# Tuning a minibinder against a MORN repeat protein

The target is a MORN repeat-containing protein from Stramenopiles, possibly a single domain of it. Its binding site consists mostly of β-strands rich in aromatic side chains, along with neighboring loops.

Target sequence: MGKSKKEPEPEIEPEVEPEPEPEPEPEPVLQRGTGTFTFSDGSTYVGEWSELSPSPKIKSGQGTFKSGPESYTGTWENDMMNGQGTQTFATGATYTGSFENNLYSGEGIYTWPDKCTYEGGWKDSKMHGFGVYKDGEGVEFKGQFFNGKYNNGRAFVSLR

The starting minibinder has 92 residues: MSEEIVEMAFEVLREELAKYGYTVELDPEDVEQKSPTKWVAKGYAIKNGKRMPLTVIMIYAPELKVLLVIARSPEIDVFINIIDMESPEEQQ

Modelled complex:
Amino acid sequence: MGKSKKEPEPEIEPEVEPEPEPEPEPEPVLQRGTGTFTFSDGSTYVGEWSELSPSPKIKSGQGTFKSGPESYTGTWENDMMNGQGTQTFATGATYTGSFENNLYSGEGIYTWPDKCTYEGGWKDSKMHGFGVYKDGEGVEFKGQFFNGKYNNGRAFVSLR
Amino acid sequence: MSEEIVEMAFEVLREELAKYGYTVELDPEDVEQKSPTKWVAKGYAIKNGKRMPLTVIMIYAPELKVLLVIARSPEIDVFINIIDMESPEEQQ
Repeated sequence: MGKSKKEPEPEIEPEVEPEPEPEPEPEPVLQRGTGTFTFSDGSTYVGEWSELSPSPKIKSGQGTFKSGPESYTGTWENDMMNGQGTQTFATGATYTGSFENNLYSGEGIYTWPDKCTYEGGWKDSKMHGFGVYKDGEGVEFKGQFFNGKYNNGRAFVSLR
Repeated sequence: MSEEIVEMAFEVLREELAKYGYTVELDPEDVEQKSPTKWVAKGYAIKNGKRMPLTVIMIYAPELKVLLVIARSPEIDVFINIIDMESPEEQQ
């Protein structure tokens, strides 16, 4: 039986042309702080901010935003309500719970001005999943809540 | 607009209760408005010739554009969640 033949290995010759060195670009600098801000429409923010130069300061961390009788106190991310917080409306209605990018999400409690409540799941600022409606006399209505368009309401029927 | 909200709630309630064999007697003219966002109607649910009292509670959350419809009777509680009171469009 013959032995394997030897073959010369081809020489690999990379051809690299030097590219011009790019000019140094400014590095973004992330800064954080706290402050009190009044905006041109009269709204205010008191709380934590971040700034990634050259972009302006954004709400980031704990803070309170107020616009007339409406407010939000809680966690902010990228100028959006994100995390735990409480939103109060001009009517006196409130939402306390989880936010994701300005929307109610996860678990939360919506309280009507007359103190009725819905406590349960939320998705995209709509009641979703298991929840409990409680009226002003303390009567509870438990069930599954599914959000839909105008003609897609959900019924939960409970026989006594 | 209270009338539009009530009419929508009654339509949905009639459709849902019909699935269980009930006919619903509710008159929009007999609705009592308890607050800017709450209405109560009293009427009847009818099944197999049996007519029983029905109370309907309608609660609107304008910030969420959600209408809750709760119907109660001696034999049945109905809880209806109408979430989106504004259609995305179909406006001229």

Every structure here is modeled, and every verdict on binding is a prediction drawn from those models rather than a measurement. Each design is built from, and compared with, the best one so far, called the working design.

## L64N

The predicted binding call for L64N is a large loss, so the starting design stays. In a binder loop, L64 nestles against target Y104, Y110 and W122, whereas asparagine cannot be placed reliably. A polar amide probably makes a poor partner for these rings.

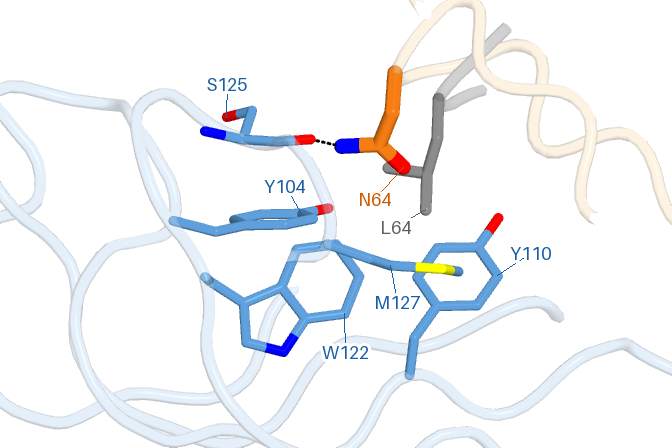
L64N beside target Y104, Y110 and W122, with the old side chain gray, the new one orange and target residues blue. Each close-up shows one of several predicted models, with close polar atoms joined by dashes; only those that persist from model to model count as bonds in the text.

## N81Q

Predicted affinity after N81Q stands above that of the working design, and the substitution is kept. On binder strand 7, N81 makes a backbone hydrogen bond with target R154. Glutamine pairs with target G153 instead, rests against M127 and F145, and hydrogen-bonds to the M127 backbone. Its extra methylene plausibly supplies the reach.

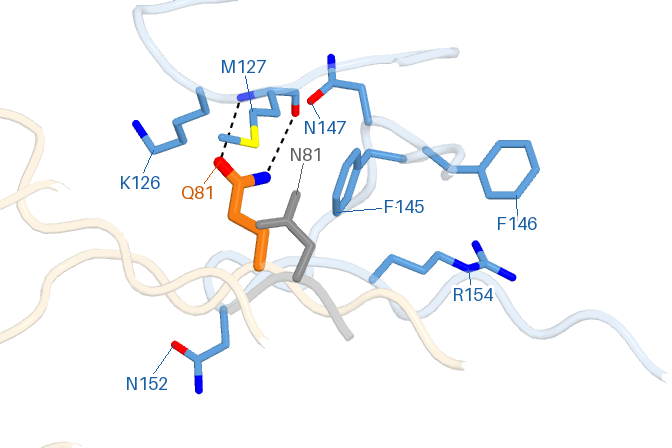
N81Q with target M127, F145 and R154.

## V78L/F79W

Versus the working design, V78L/F79W is predicted to be the stronger binder, and both strand 7 substitutions carry forward. Binder position 78 touches target V157 either way. W79 loses a backbone bond to target F156 but keeps the packing against Y118, Y133, F141, K142, G143 and F145, adding V132. The larger ring may cover this patch better, though its effect is not isolated.

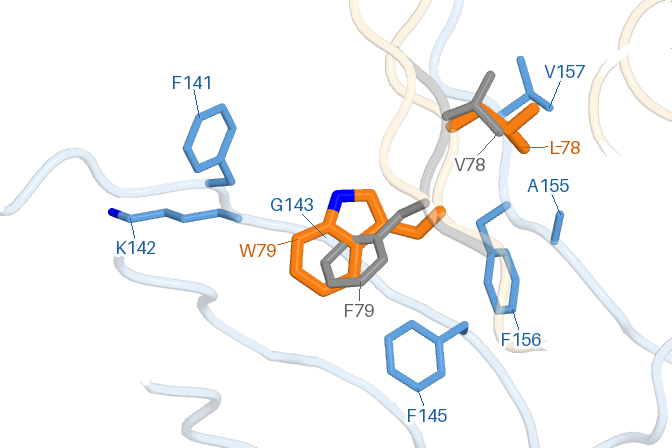
V78L/F79W with target F141, F145 and V157.

## Y60N/E63M

Y60N/E63M yields what is expected to be a far poorer binder, and is dropped. Position 60, on binder strand 5, keeps its backbone bond to target W112. In the adjoining loop, M63 still touches target F89 but loses glutamate's hydrogen bonds to T91 and Y110. Those bonds are a likely cost, although removing the tyrosine could also matter.

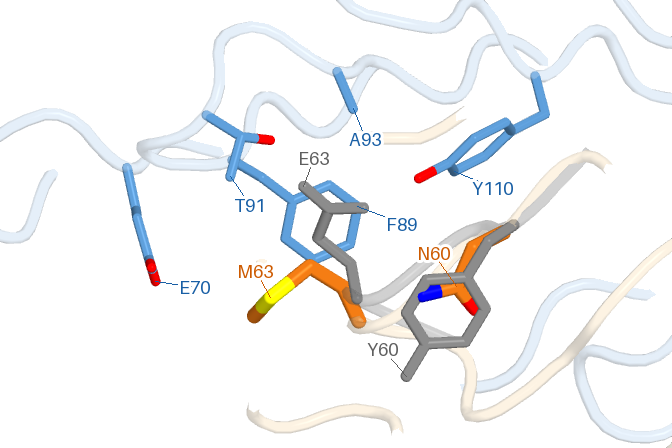
Y60N/E63M with target F89, T91 and Y110.

## L68V/I83S

The binder with L68V/I83S is predicted to bind less avidly than the working design, which stays. On binder strand 6, valine retains target M127 and F145 but no longer reaches Y133. On strand 7, serine only grazes target K126, where isoleucine was packed. Both substitutions remove nonpolar surface, which may explain the decline.

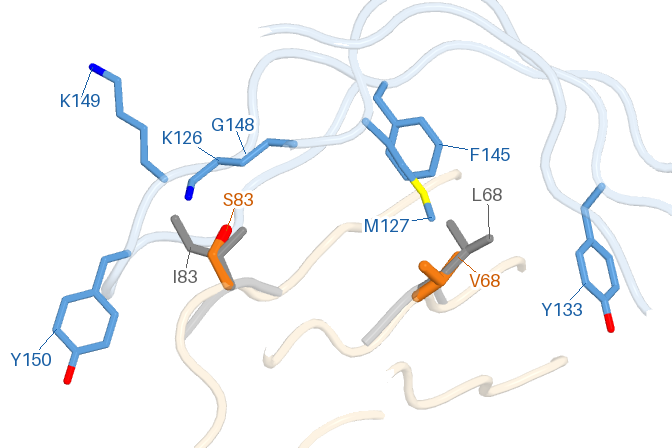
L68V/I83S with target K126, M127, Y133 and F145.

## I59P/L78V

For I59P/L78V, the computed binding call is essentially no change, and neither is adopted. Proline on binder strand 5 meets target W112 and Y133 as isoleucine does, and the restored V78 still meets target V157. This hints that leucine at 78 is dispensable.

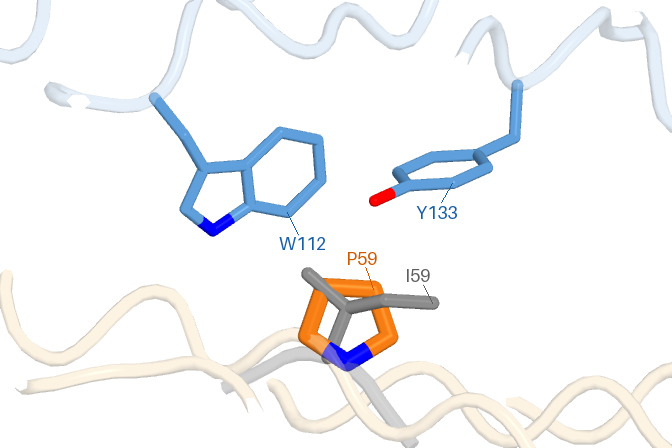
I59P with target W112 and Y133.

## L78F

Modeled affinity after L78F is about level with the working design, so leucine remains. Phenylalanine gives up the contact with target V157 and finds no lasting replacement, suggesting that this contact contributes little.

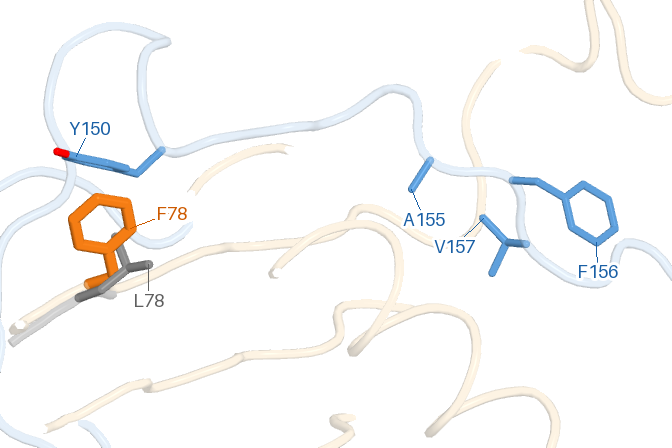
L78F with target A155, F156 and V157.

## E63D/D77N

Against the working design, E63D/D77N is the stronger binder in the prediction, and it takes over. The shorter D63 preserves the loop's packing against target F89 and T91 and its hydrogen bonds to T91 and Y110. On binder strand 7, N77 trades a backbone pairing with target S158 for a hydrogen bond to the K142 backbone. Binder W79 also picks up target G131. The strand may sit more snugly, but neither substitution can be credited alone.

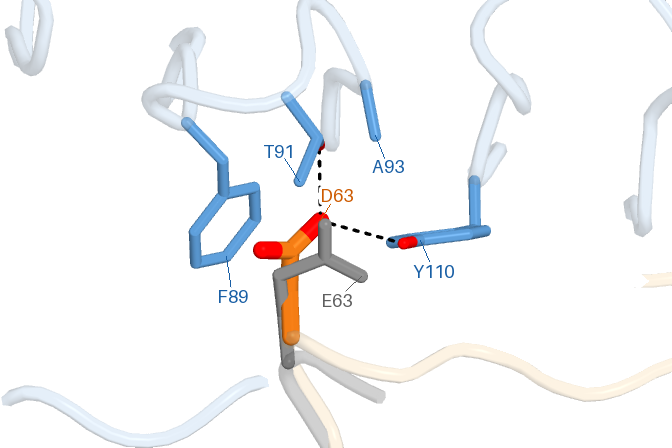
E63D with target F89, T91 and Y110.

## L78N/W79Q

Putting L78N/W79Q in the binder makes predicted binding far poorer, and the pair is discarded. Q79 holds none of tryptophan's contacts. The binder shifts, with N78 reaching target F141 and the K142 backbone, while binder N77 and Q81 lose their bonds to target K142 and M127. Losing the large ring probably contributes heavily.

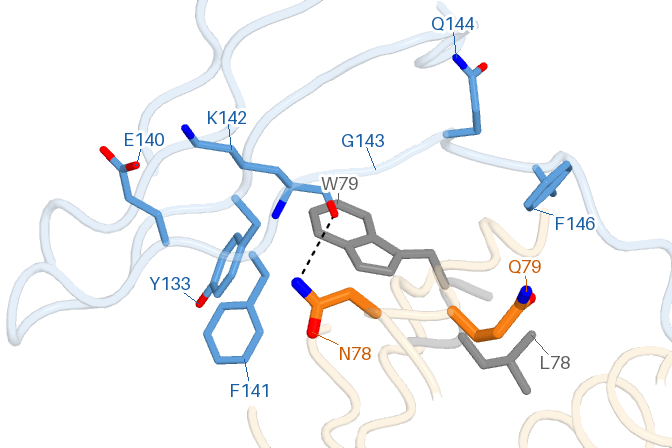
L78N/W79Q with target Y133, F141 and K142.

## L78Y

With L78Y, the binder is expected to bind far less avidly, so the working design stands. L78 only brushes target V157 and S158, and tyrosine makes no stable contact. Yet the pose moves, separating binder K38 from target D114 and C116, and binder L68 from target M127. Local contacts do not explain why, particularly as phenylalanine is tolerated in the earlier background.

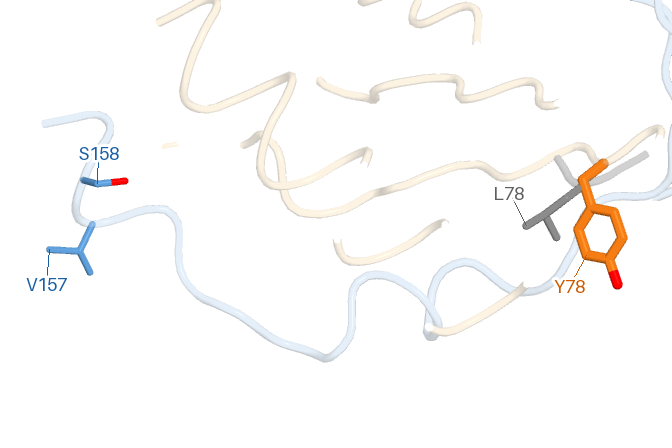
L78Y with target V157 and S158.

## S35K/W79A

The modeled call for S35K/W79A is a large loss of binding, and neither is kept. K35, on binder strand 2, settles against target D114, which serine only skims, while the salt bridge from binder K38 moves from target D114 to D135. A79 retains just target F145 from tryptophan's broad footprint. The vacated patch is the likelier cause, though the lysine may share the blame.

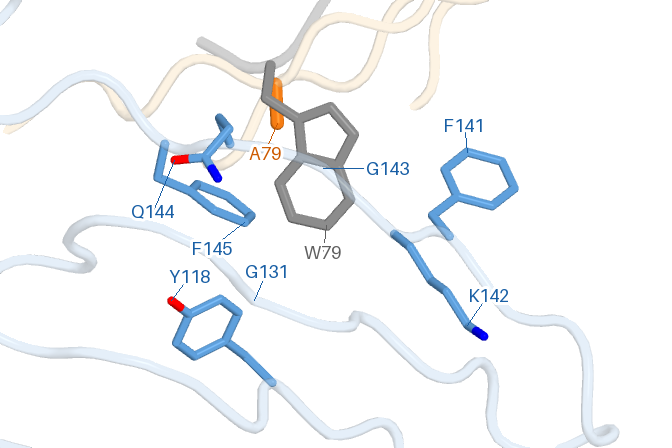
W79A with target Y118, F141 and F145.

## L64V/L78P

Computed affinity after L64V/L78P falls far below that of the working design, which is retained. V64 keeps target Y104 and W122 but loses Y110. P78 meets target F141 in a shifted pose, and binder W79 loses target Y118. Valine may be too short, and proline, lacking a backbone NH, may distort strand 7.

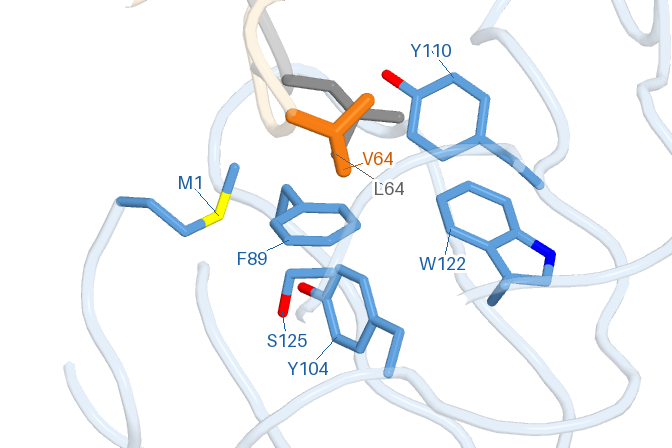
L64V with target Y104, Y110 and W122.

## L68F/Q81F

Compared with the working design, L68F/Q81F is predicted to be much the weaker binder, and is set aside. F68 exchanges target Y133 and F145 for W112 and Y118. F81 also reaches target Y118 but loses the hydrogen bond to M127. Meanwhile binder W79 loses target G143 and F145, so the added rings may be crowding an already filled region.

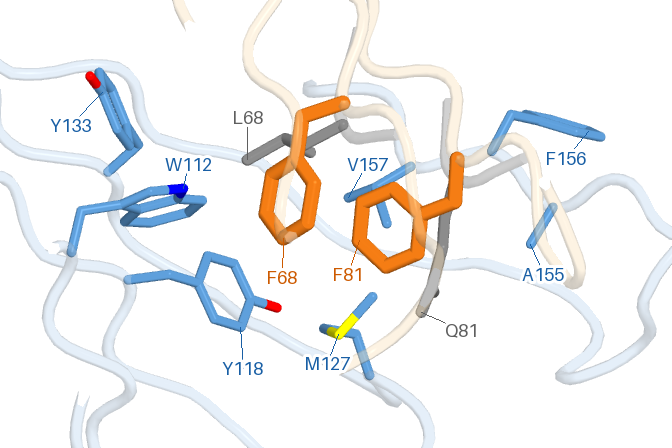
L68F/Q81F with target W112, Y118, M127 and Y133.

## I57Y

I57Y leaves predicted binding on par with the working design, and is not taken up. Either side chain on binder strand 5 lies against target F141. New contacts from binder K38 to target W112 and binder N77 to target R160 bring no evident benefit.

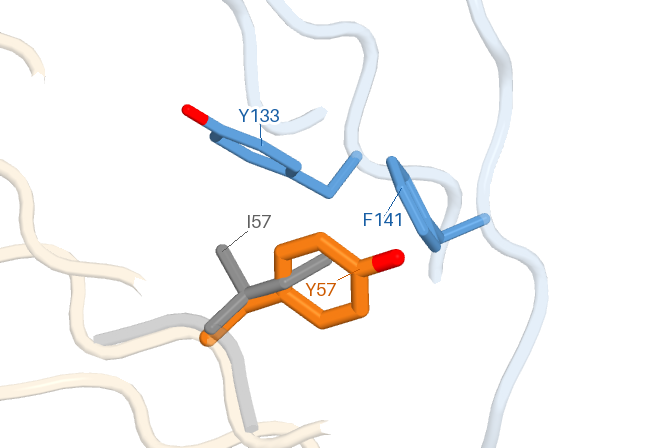
I57Y with target Y133 and F141.

## W79E/Q81E

The binder carrying W79E/Q81E is expected to bind much less avidly, and goes no further. The pose moves, leaving E79 in faint contact with target K142 and F156, and E81 with target R154. The packing and hydrogen bonds of both old residues disappear, probably because carboxylates are costly to bury against a largely nonpolar surface.

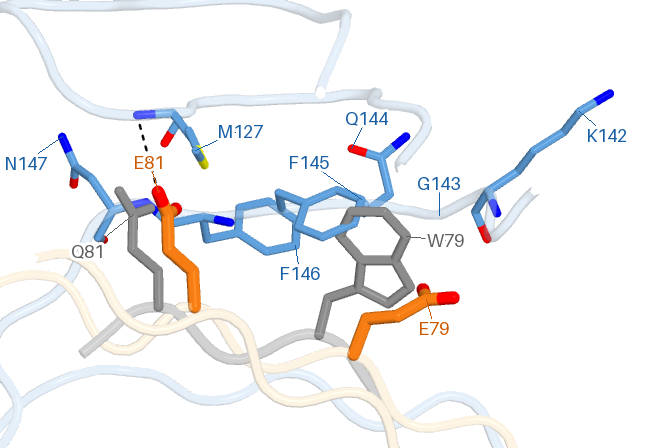
W79E/Q81E with target M127, K142 and F145.

## E15Q/E16M

The predicted call for E15Q/E16M is no real change in binding, so the working design stays. On binder helix 1, Q15 loses the salt bridge to target R154, and M16 trades packing against target V157 for a glancing touch on A155. These helix contacts appear peripheral.

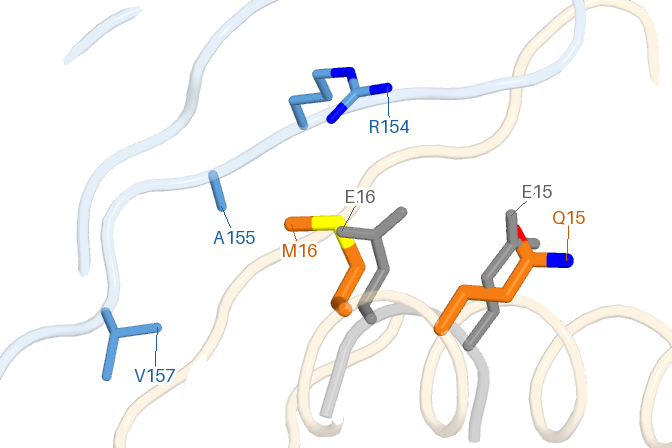
E15Q/E16M with target R154, A155 and V157.

## The best design: E63D/D77N/V78L/F79W/N81Q

The best design overall is predicted to bind far better than the start, and its interface is modeled with confidence.

Its sequence: MSEEIVEMAFEVLREELAKYGYTVELDPEDVEQKSPTKWVAKGYAIKNGKRMPLTVIMIYAPDLKVLLVIARSPEINLWIQIIDMESPEEQQ

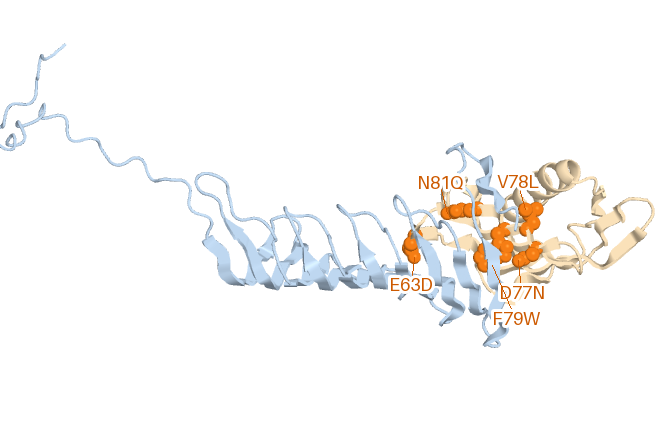
The whole complex, with the target pale blue, the binder pale orange and side chains that differ from the start as orange spheres.

## What this target wants

The predictions favor a binder anchored in two places. On binder strand 7, they favor a large aromatic at 79, with tryptophan spanning target Y118, Y133, F141 and F145, and a neutral glutamine at 81 to reach the M127 backbone. In the binder loop, they favor leucine at 64 against target Y104, Y110 and W122, beside a carboxylate at 63 that hydrogen-bonds to target T91 and Y110. Binder D63 and N77 are supported as a pair, as are the hydrophobic L68 and I83.

Binder positions 15, 16, 57 and 59 tolerate the substitutions tried. Position 78 accepts valine, leucine or phenylalanine in the backgrounds tested, but designs with tyrosine, asparagine or proline there shift and fare poorly. The predictions also argue against a polar residue at 64 and, on the evidence of paired substitutions, against small or polar residues at 79, methionine at 63, shortened hydrophobic side chains at 64, 68 and 83, added rings at 68 and 81, and negative charges at 79 and 81.